# Nanobody design against a DoxX family protein

The target was a DoxX family protein, or possibly one domain of it. Its site was mostly helical and combined a hydrophobic patch with polar and charged side chains.

Target sequence: MALGSSLLRTVGRMATAPIFIIGGYGALTKPGGRVQMAAPTLEKIREYVPVLPDDDELLVRINGGIQLAAGTTLLLGIKPRLSALALAGSLIPTTLAGHAFWEDEEPEASAQKMQFAKNLAALGGLLVIVGTEDTRHAIAKAADKAARKAEKRGFREGKDAVREAQRS

Starting nanobody: QVQLVESGGGLVQAGGSLRLSCGASGTDFSVESMGWYRQASGKQRELVASIFDDGITNYADSVKGRFTISRDNAKNTVYLQMNSLKPEDTAVYYCKAFISSFLYFGTYWGQGTQVTVSS

Predicted structure:
């Protein structure tokens, strides 16, 4: 990755990754209250994906592990599109597990809405990363294809030039 | 596990006072807000008072001027000072906490403590 031309993308990934690393580490090593809060959401998910184990603590730890691992790879710039997709996939159920604000009355709902909005902002940042890296990936493939065509054309033109030179 | 433990309930004569406490344990998460709800027999649970970590408080109209909510952030404990109690304050009082840590958040409830105000 060219550092000078991509400084903003690098800074953006570096700014986005820490919350997943810290939050993921906590969920992996100290699942605690996260298990209590996730249980109803995990029960609903198992209705649609019954192969998931009936072990809420394990699922919270796995989710934390994904966040820690993909947050770290995102920070380091290793497969940033895949990292951001994994984080987005993990963040959605994490946020739904904490969905208390639509069941509460003001004024308590305000704090819950704020946390939900912060998670949505984090999700938005991940999606922008995916979109930007998709565009760069597509441009790189098009450039490689164009370079191969130019090389093939130059080879053909060189053969034609040699053939013409041999006529004299 | 996160646990909310209420204490301080009991039987009191009208005009009397009680002080409820609720401690949050089993977490090193930030306790964003804590509050008290009550549910009288046969009625829906209603907000009594809440307090945010920055000290902003909210009260139901029926308890303003009589009840005072406060918190000790170092102990993750919320208190409800209930003065000038009336028989209609009779209910089970539940502690509620909103707790967050980075991307993870949720609402937790205590088991409840009975407050009975005799006339």
């Amino acid at each position: 990755m060219a550092l000078g031309s991509s400084l903003l993308r690098t800074v953006g990934r570096m700014a986005t990754a820490p919350i997943f690393i810290i939050g993921g580490y906590g969920a992996l090593t100290k699942p605690g209250g996260r298990v209590q809060m996730a249980a109803p959401t995990l029960e609903k998910i198992r209705e649609y994906v019954p192969v998931l184990p009936d072990d809420d603590e394990l699922l919270v730890r796995i989710n934390g592990g994904i966040q820690l691992a993909a947050g770290t790879t995102l920070l380091l710039g290793i497969k940033p599109r895949l990292s951001a997709l994994a984080l987005a996939g993990s963040l959605i159920p994490t946020t739904l597990a904490g969905h208390a604000f639509w069941e509460d009355e003001e004024p308590e709902a305000s704090a819950q809405k704020m946390q939900f909005a912060k998670n949505l902002a984090a999700l938005g940042g991940l999606l922008v990363i995916v979109g930007t890296e998709d565009t760069r990936h597509a441009i790189a493939k098009a450039a490689d294809k164009a370079a191969r065509k130019a090389e093939k054309r130059g080879f053909r033109e060189g053969k034609d030039a040699v053939r013409e030179a041999q006529r004299s | 596990q996160v646990q909310l433990v209420e204490s301080g309930g009991g039987l009191v004569q009208a005009g009397g006072s009680l002080r409820l406490s609720c401690g949050a344990s089993g977490t090193d998460f930030s306790v964003e807000s804590m509050g008290w709800y009550r549910q009288a027999s046969g009625k829906q649970r209603e907000l009594v008072a809440s307090i945010f970590d920055d000290g902003i408080t909210n009260y139901a109209d029926s308890v303003k001027g009589r009840f005072t909510i406060s918190r000790d952030n170092a102990k993750n404990t919320v208190y409800l000072q209930m003065n000038s109690l009336k028989p209609e304050d009779t209910a089970v009082y539940y502690c509620k906490a909103f707790i967050s840590s980075f991307l993870y958040f949720g609402t937790y409830w205590g088991q409840g403590t009975q407050v009975t105000v005799s006339s």

All structures and outcomes here came from computation, and none was measured in an experiment. Residues are numbered sequentially along each chain, not by an antibody scheme.

At the start, the nanobody's third binding loop, CDR3, made most of the contacts, reaching the target's hydrophobic I19, F20 and L91, basic R34 and acidic E108. Each round mutated the best design so far, called the template.

## Round 1: L103→R

In CDR3, L103 lay against target I19, F20 and L91 and made a backbone hydrogen bond to N119. With arginine, computed binding went down sharply. The variant could not be placed reliably, but burying a charge in that hydrophobic patch was probably costly.

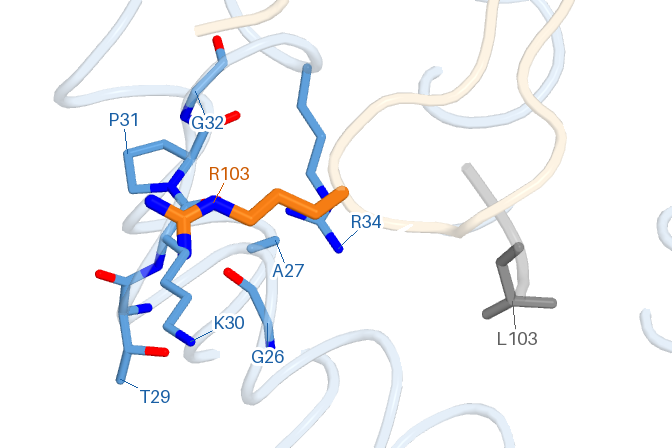
L103→R overlaid on the earlier pose near target K30 and R34, with the old side chain gray, the new one orange and target residues blue. In every panel, a dashed line is a polar contact in that particular model; a bond that most other predictions lack is treated as absent in the text.

## Round 2: S33→W/L103→F

S33 in CDR1 had no stable contact, while L103 occupied the hydrophobic patch. The pair came out ahead in the prediction and became the template.

W33 rested on target P107 and E108. F103 kept leucine's contacts and added packing against target N119 and A122. Both rings plausibly buried more surface, though their contributions could not be separated.

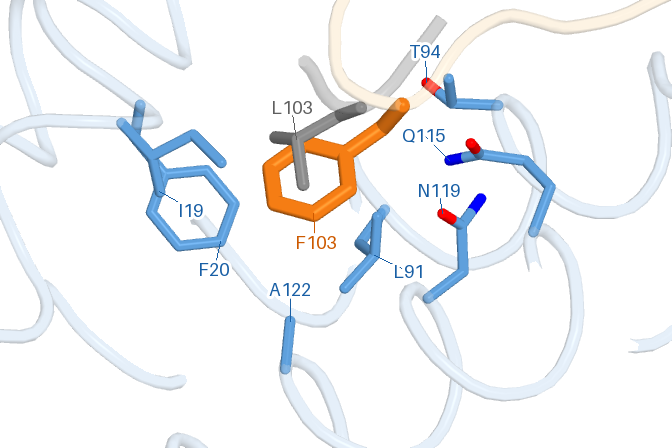
L103→F among target I19, F20, L91, N119 and A122.

## Round 3: F98→H/F105→M

Within CDR3, F98 touched target A111, Q112 and Q115, and F105 touched target G98, Q115 and F116. Computed binding went down.

H98 hydrogen-bonded to target Q112, but M105 retained only target Q115. The two phenyl rings may have covered this helical surface better than a polar ring and a flexible chain did.

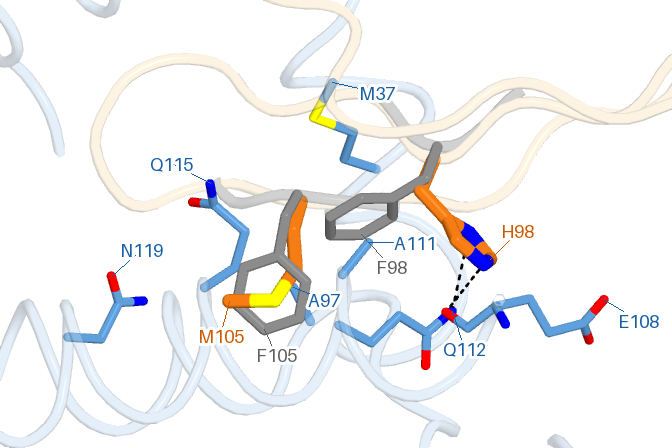
F98→H/F105→M near target A111, Q112 and Q115.

## Round 4: S101→R

The template's CDR3 residue S101 hydrogen-bonded to target R34. Arginine came out behind in the prediction. It put a second positive charge close to R34, probably trading an attraction for a repulsion.

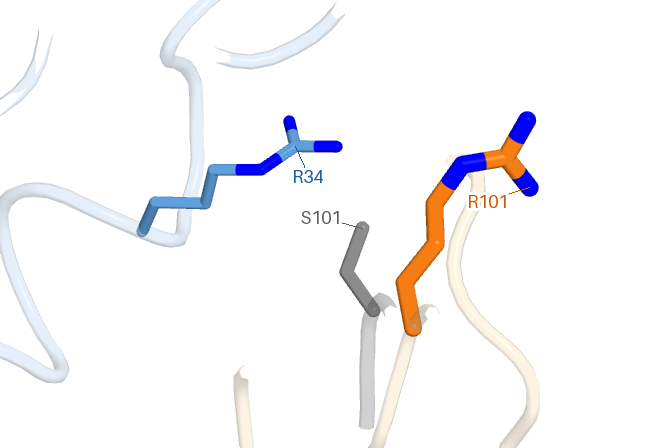
S101→R beside target R34.

## Round 5: F102→L/F105→V

F102 in CDR3 contacted target I19, I22 and G23, with a backbone hydrogen bond to Q115. Binder F105 lay on target G98, Q115 and F116. Computed binding fell steeply.

No dependable pose emerged, so contacts could not explain the loss or assign it to either mutation.

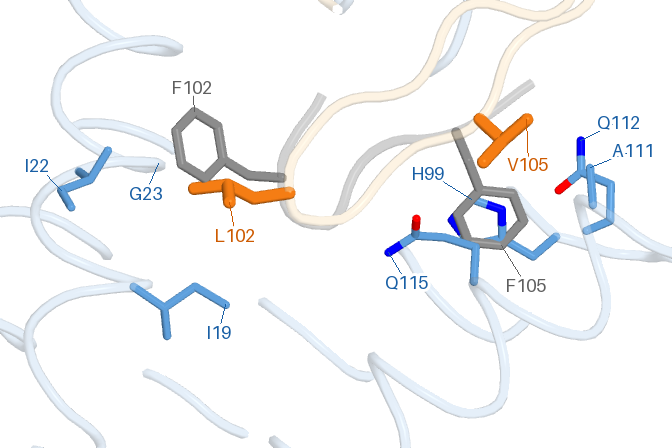
F102→L/F105→V with target I19, I22, G23 and Q115.

## Round 6: S100→E/Y104→R

In CDR3, S100 grazed target Q115, while Y104 packed against target R34 and T94 and hydrogen-bonded to N63. The prediction put this variant behind the template.

E100 leaned on target Q115, and R104 bonded to target Q67 instead of N63. Losing that bond, or bringing a positive charge to target R34, may have contributed.

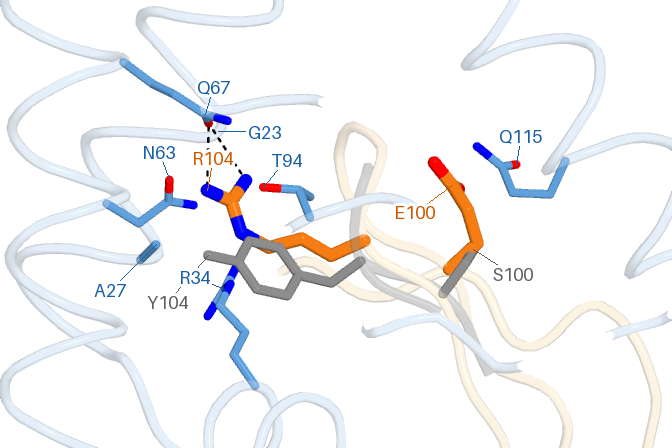
S100→E/Y104→R with target R34, N63, Q67 and Q115.

## Round 7: W33→R/N58→L

Binder W33 covered target P107 and E108, and N58 in CDR2 met the same proline. Computed binding dropped.

Both new residues touched target P107, and R33 hydrogen-bonded to its backbone, but binder F52 lost target P107 and A111. Tryptophan's flat face may have supported the packing around the proline better.

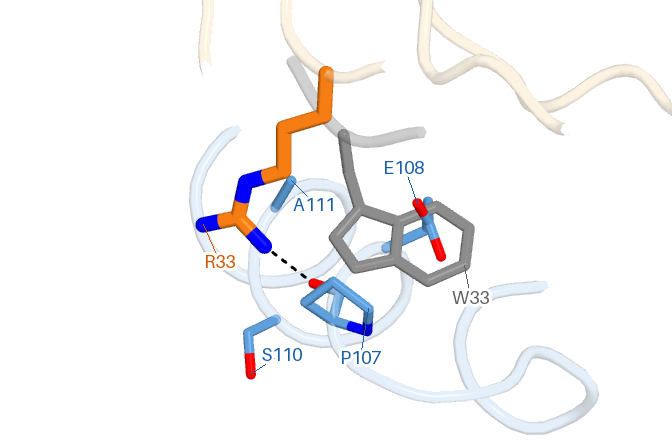
W33→R near target P107, E108, S110 and A111.

## Round 8: W33→R/T107→H

Again W33 began on target P107 and E108, while T107 in CDR3 only brushed target E108 and Q112. This combination came out far behind in the prediction.

R33 formed a salt bridge with target E108 and H107 touched target Q112, yet binder F52 and N58 both lost target P107. The new charge pair apparently could not offset the lost packing or the bulkier histidine.

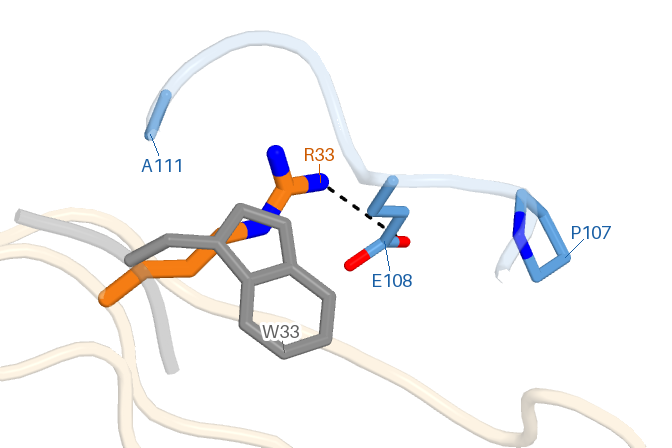
W33→R with target P107, E108 and A111.

## Round 9: S101→Q/Y108→T

Binder S101 bonded to target R34. Y108, at the end of CDR3, lay against target Q36 and M37 and hydrogen-bonded to the backbone of G33. Computed binding was essentially unchanged, and the template stayed.

Q101 preserved serine's contacts, while T108 exchanged tyrosine's for a hydrogen bond to target Q36. Both mutations may have been tolerated, or their effects cancelled.

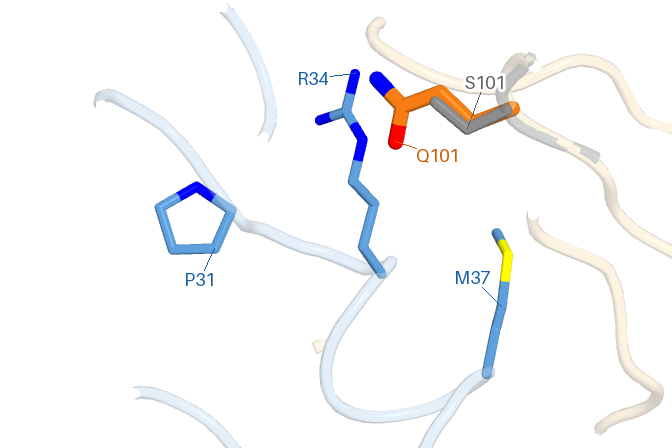
S101→Q near target P31, R34 and M37.

## Round 10: Y108→F

This mutation removed the hydroxyl from binder Y108, which bonded to target G33 and rested on Q36 and M37. Computed binding went up, and F108 was carried forward.

The ring kept its packing without the bond, and binder Q1 gained a hydrogen bond to target Q36. A polar group must shed water to enter an interface, and this hydroxyl perhaps never repaid that cost.

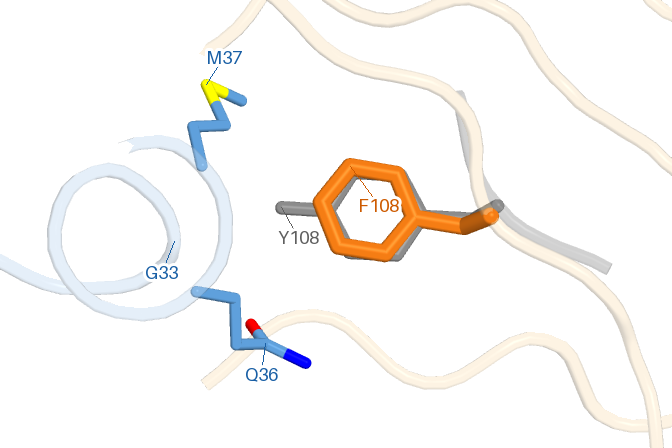
Y108→F beside target G33, Q36 and M37.

## Round 11: Y104→E

Binder Y104 now touched target R34, M37, A38 and T94, besides bonding to N63. Glutamate left the design behind the template in the prediction.

E104 made a salt bridge with target R34 but lost M37, A38 and N63. Tyrosine's bulk and reach seemed to matter more than a complementary charge.

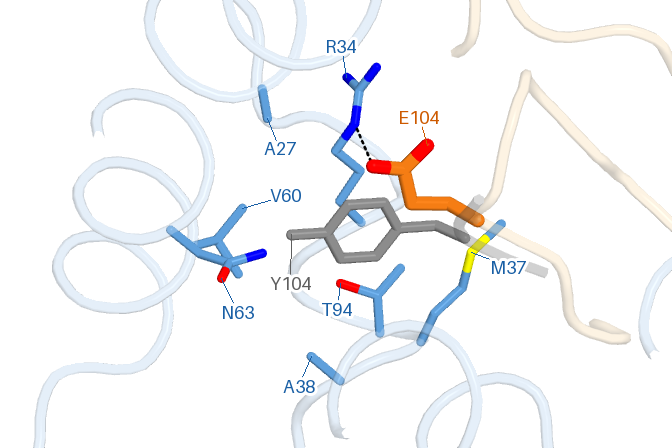
Y104→E among target R34, M37, A38, N63 and T94.

## Round 12: F103→V/Y104→F

Binder F103 filled the hydrophobic patch, and Y104 bonded to target N63. Computed binding declined.

The smaller V103 no longer reached target F20 or A122, and F104 lacked the bond to target N63. Either loss could have been responsible.

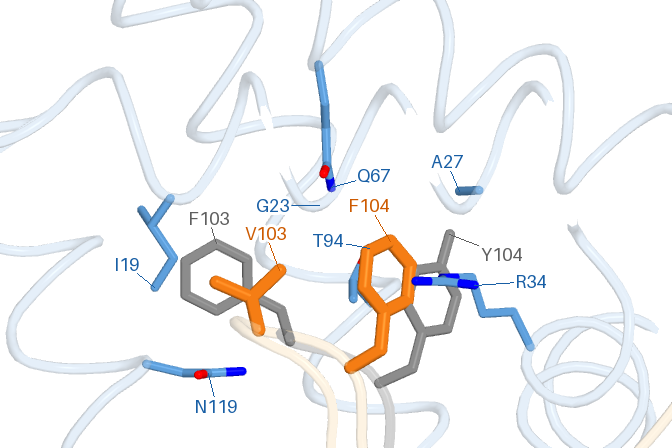
F103→V/Y104→F with target I19, R34, T94 and N119.

## Round 13: K96→Y/S101→D

K96 in CDR3 formed salt bridges with target E106 and E108, and S101 bonded to target R34. In the prediction, the variant trailed by a wide margin.

Y96 touched target E108 and bonded to Q112, while D101 paired with target R34. Removing the positive charge that faced the acidic stretch was a likely cause, though it was never tested alone.

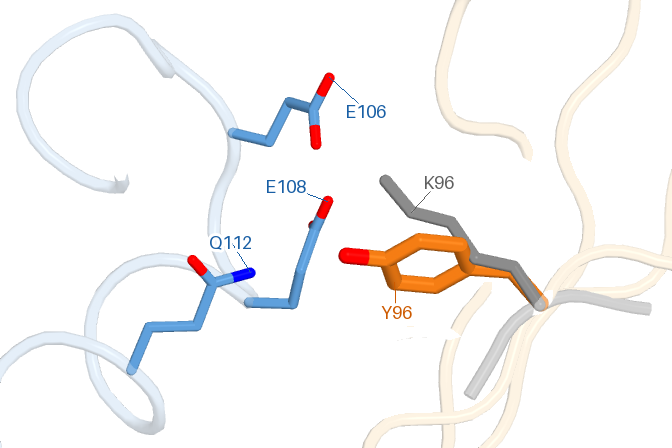
K96→Y near target E106, E108 and Q112.

## Round 14: S100→Y/F103→W

Binder S100 skimmed target M37 and Q115, and F103 contacted target I19, F20, L91, N119 and A122. With the larger side chains, computed binding went down.

Y100 lay on target Q115, W103 found no new partners, and binder K96 lost its salt bridge to target E108. The added bulk may have shifted the loop.

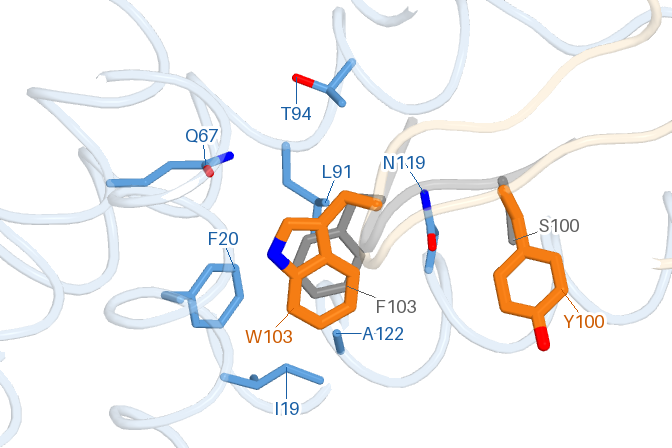
S100→Y/F103→W with target I19, F20, L91 and A122.

## Round 15: F102→G/T107→S

Binder F102 sat against target I19, I22 and G23, and T107 hydrogen-bonded to target Q112. This pair came out ahead in the prediction and became the template.

G102 gave up the packing but kept its backbone bond to target Q115. S107 bonded to both target E108 and Q112, and K96 gained a salt bridge with target E103. Glycine's flexibility or serine's extra bond may have helped, but neither was isolated.

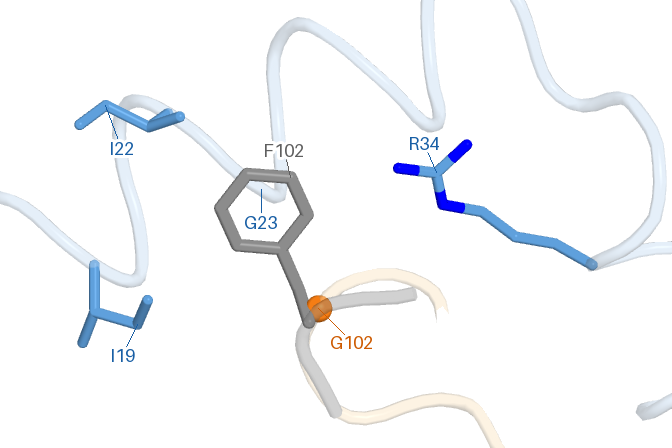
F102→G near target I19, I22, G23 and R34.

## The final design: S33→W/F102→G/L103→F/T107→S/Y108→F

The best design combined the mutations of rounds 2, 10 and 15. It came out far ahead of the start in the prediction, with a confidently modelled interface.

Final nanobody: QVQLVESGGGLVQAGGSLRLSCGASGTDFSVEWMGWYRQASGKQRELVASIFDDGITNYADSVKGRFTISRDNAKNTVYLQMNSLKPEDTAVYYCKAFISSGFYFGSFWGQGTQVTVSS

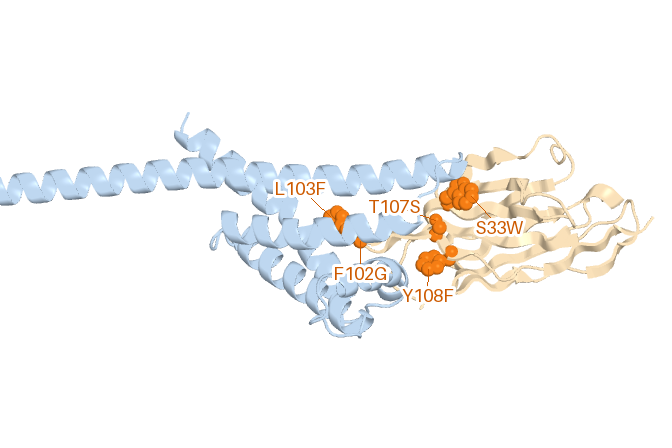
The final complex, with the target pale blue, the binder pale orange and the mutated side chains as orange spheres.

## What this target wants from a binder

The predictions favored an interface built on CDR3 aromatics: F103 on target I19, F20 and L91, Y104 reaching target N63, F98 and F105 around target Q115, and F108 on target Q36 and M37. Around target P107 and E108, they favored designs with a broad ring at binder position 33, a positive charge at 96 and a small hydrogen-bonding residue at 107. A neutral polar residue suited binder position 101, and 102 could manage with only its backbone.

The predictions disfavored charge at binder positions 103 and 104, a positive residue beside target R34, and combinations that replaced W33, K96 or F105 or resized F103. Variants that gained a salt bridge while giving up the ring at binder position 33 or 104 still came out behind.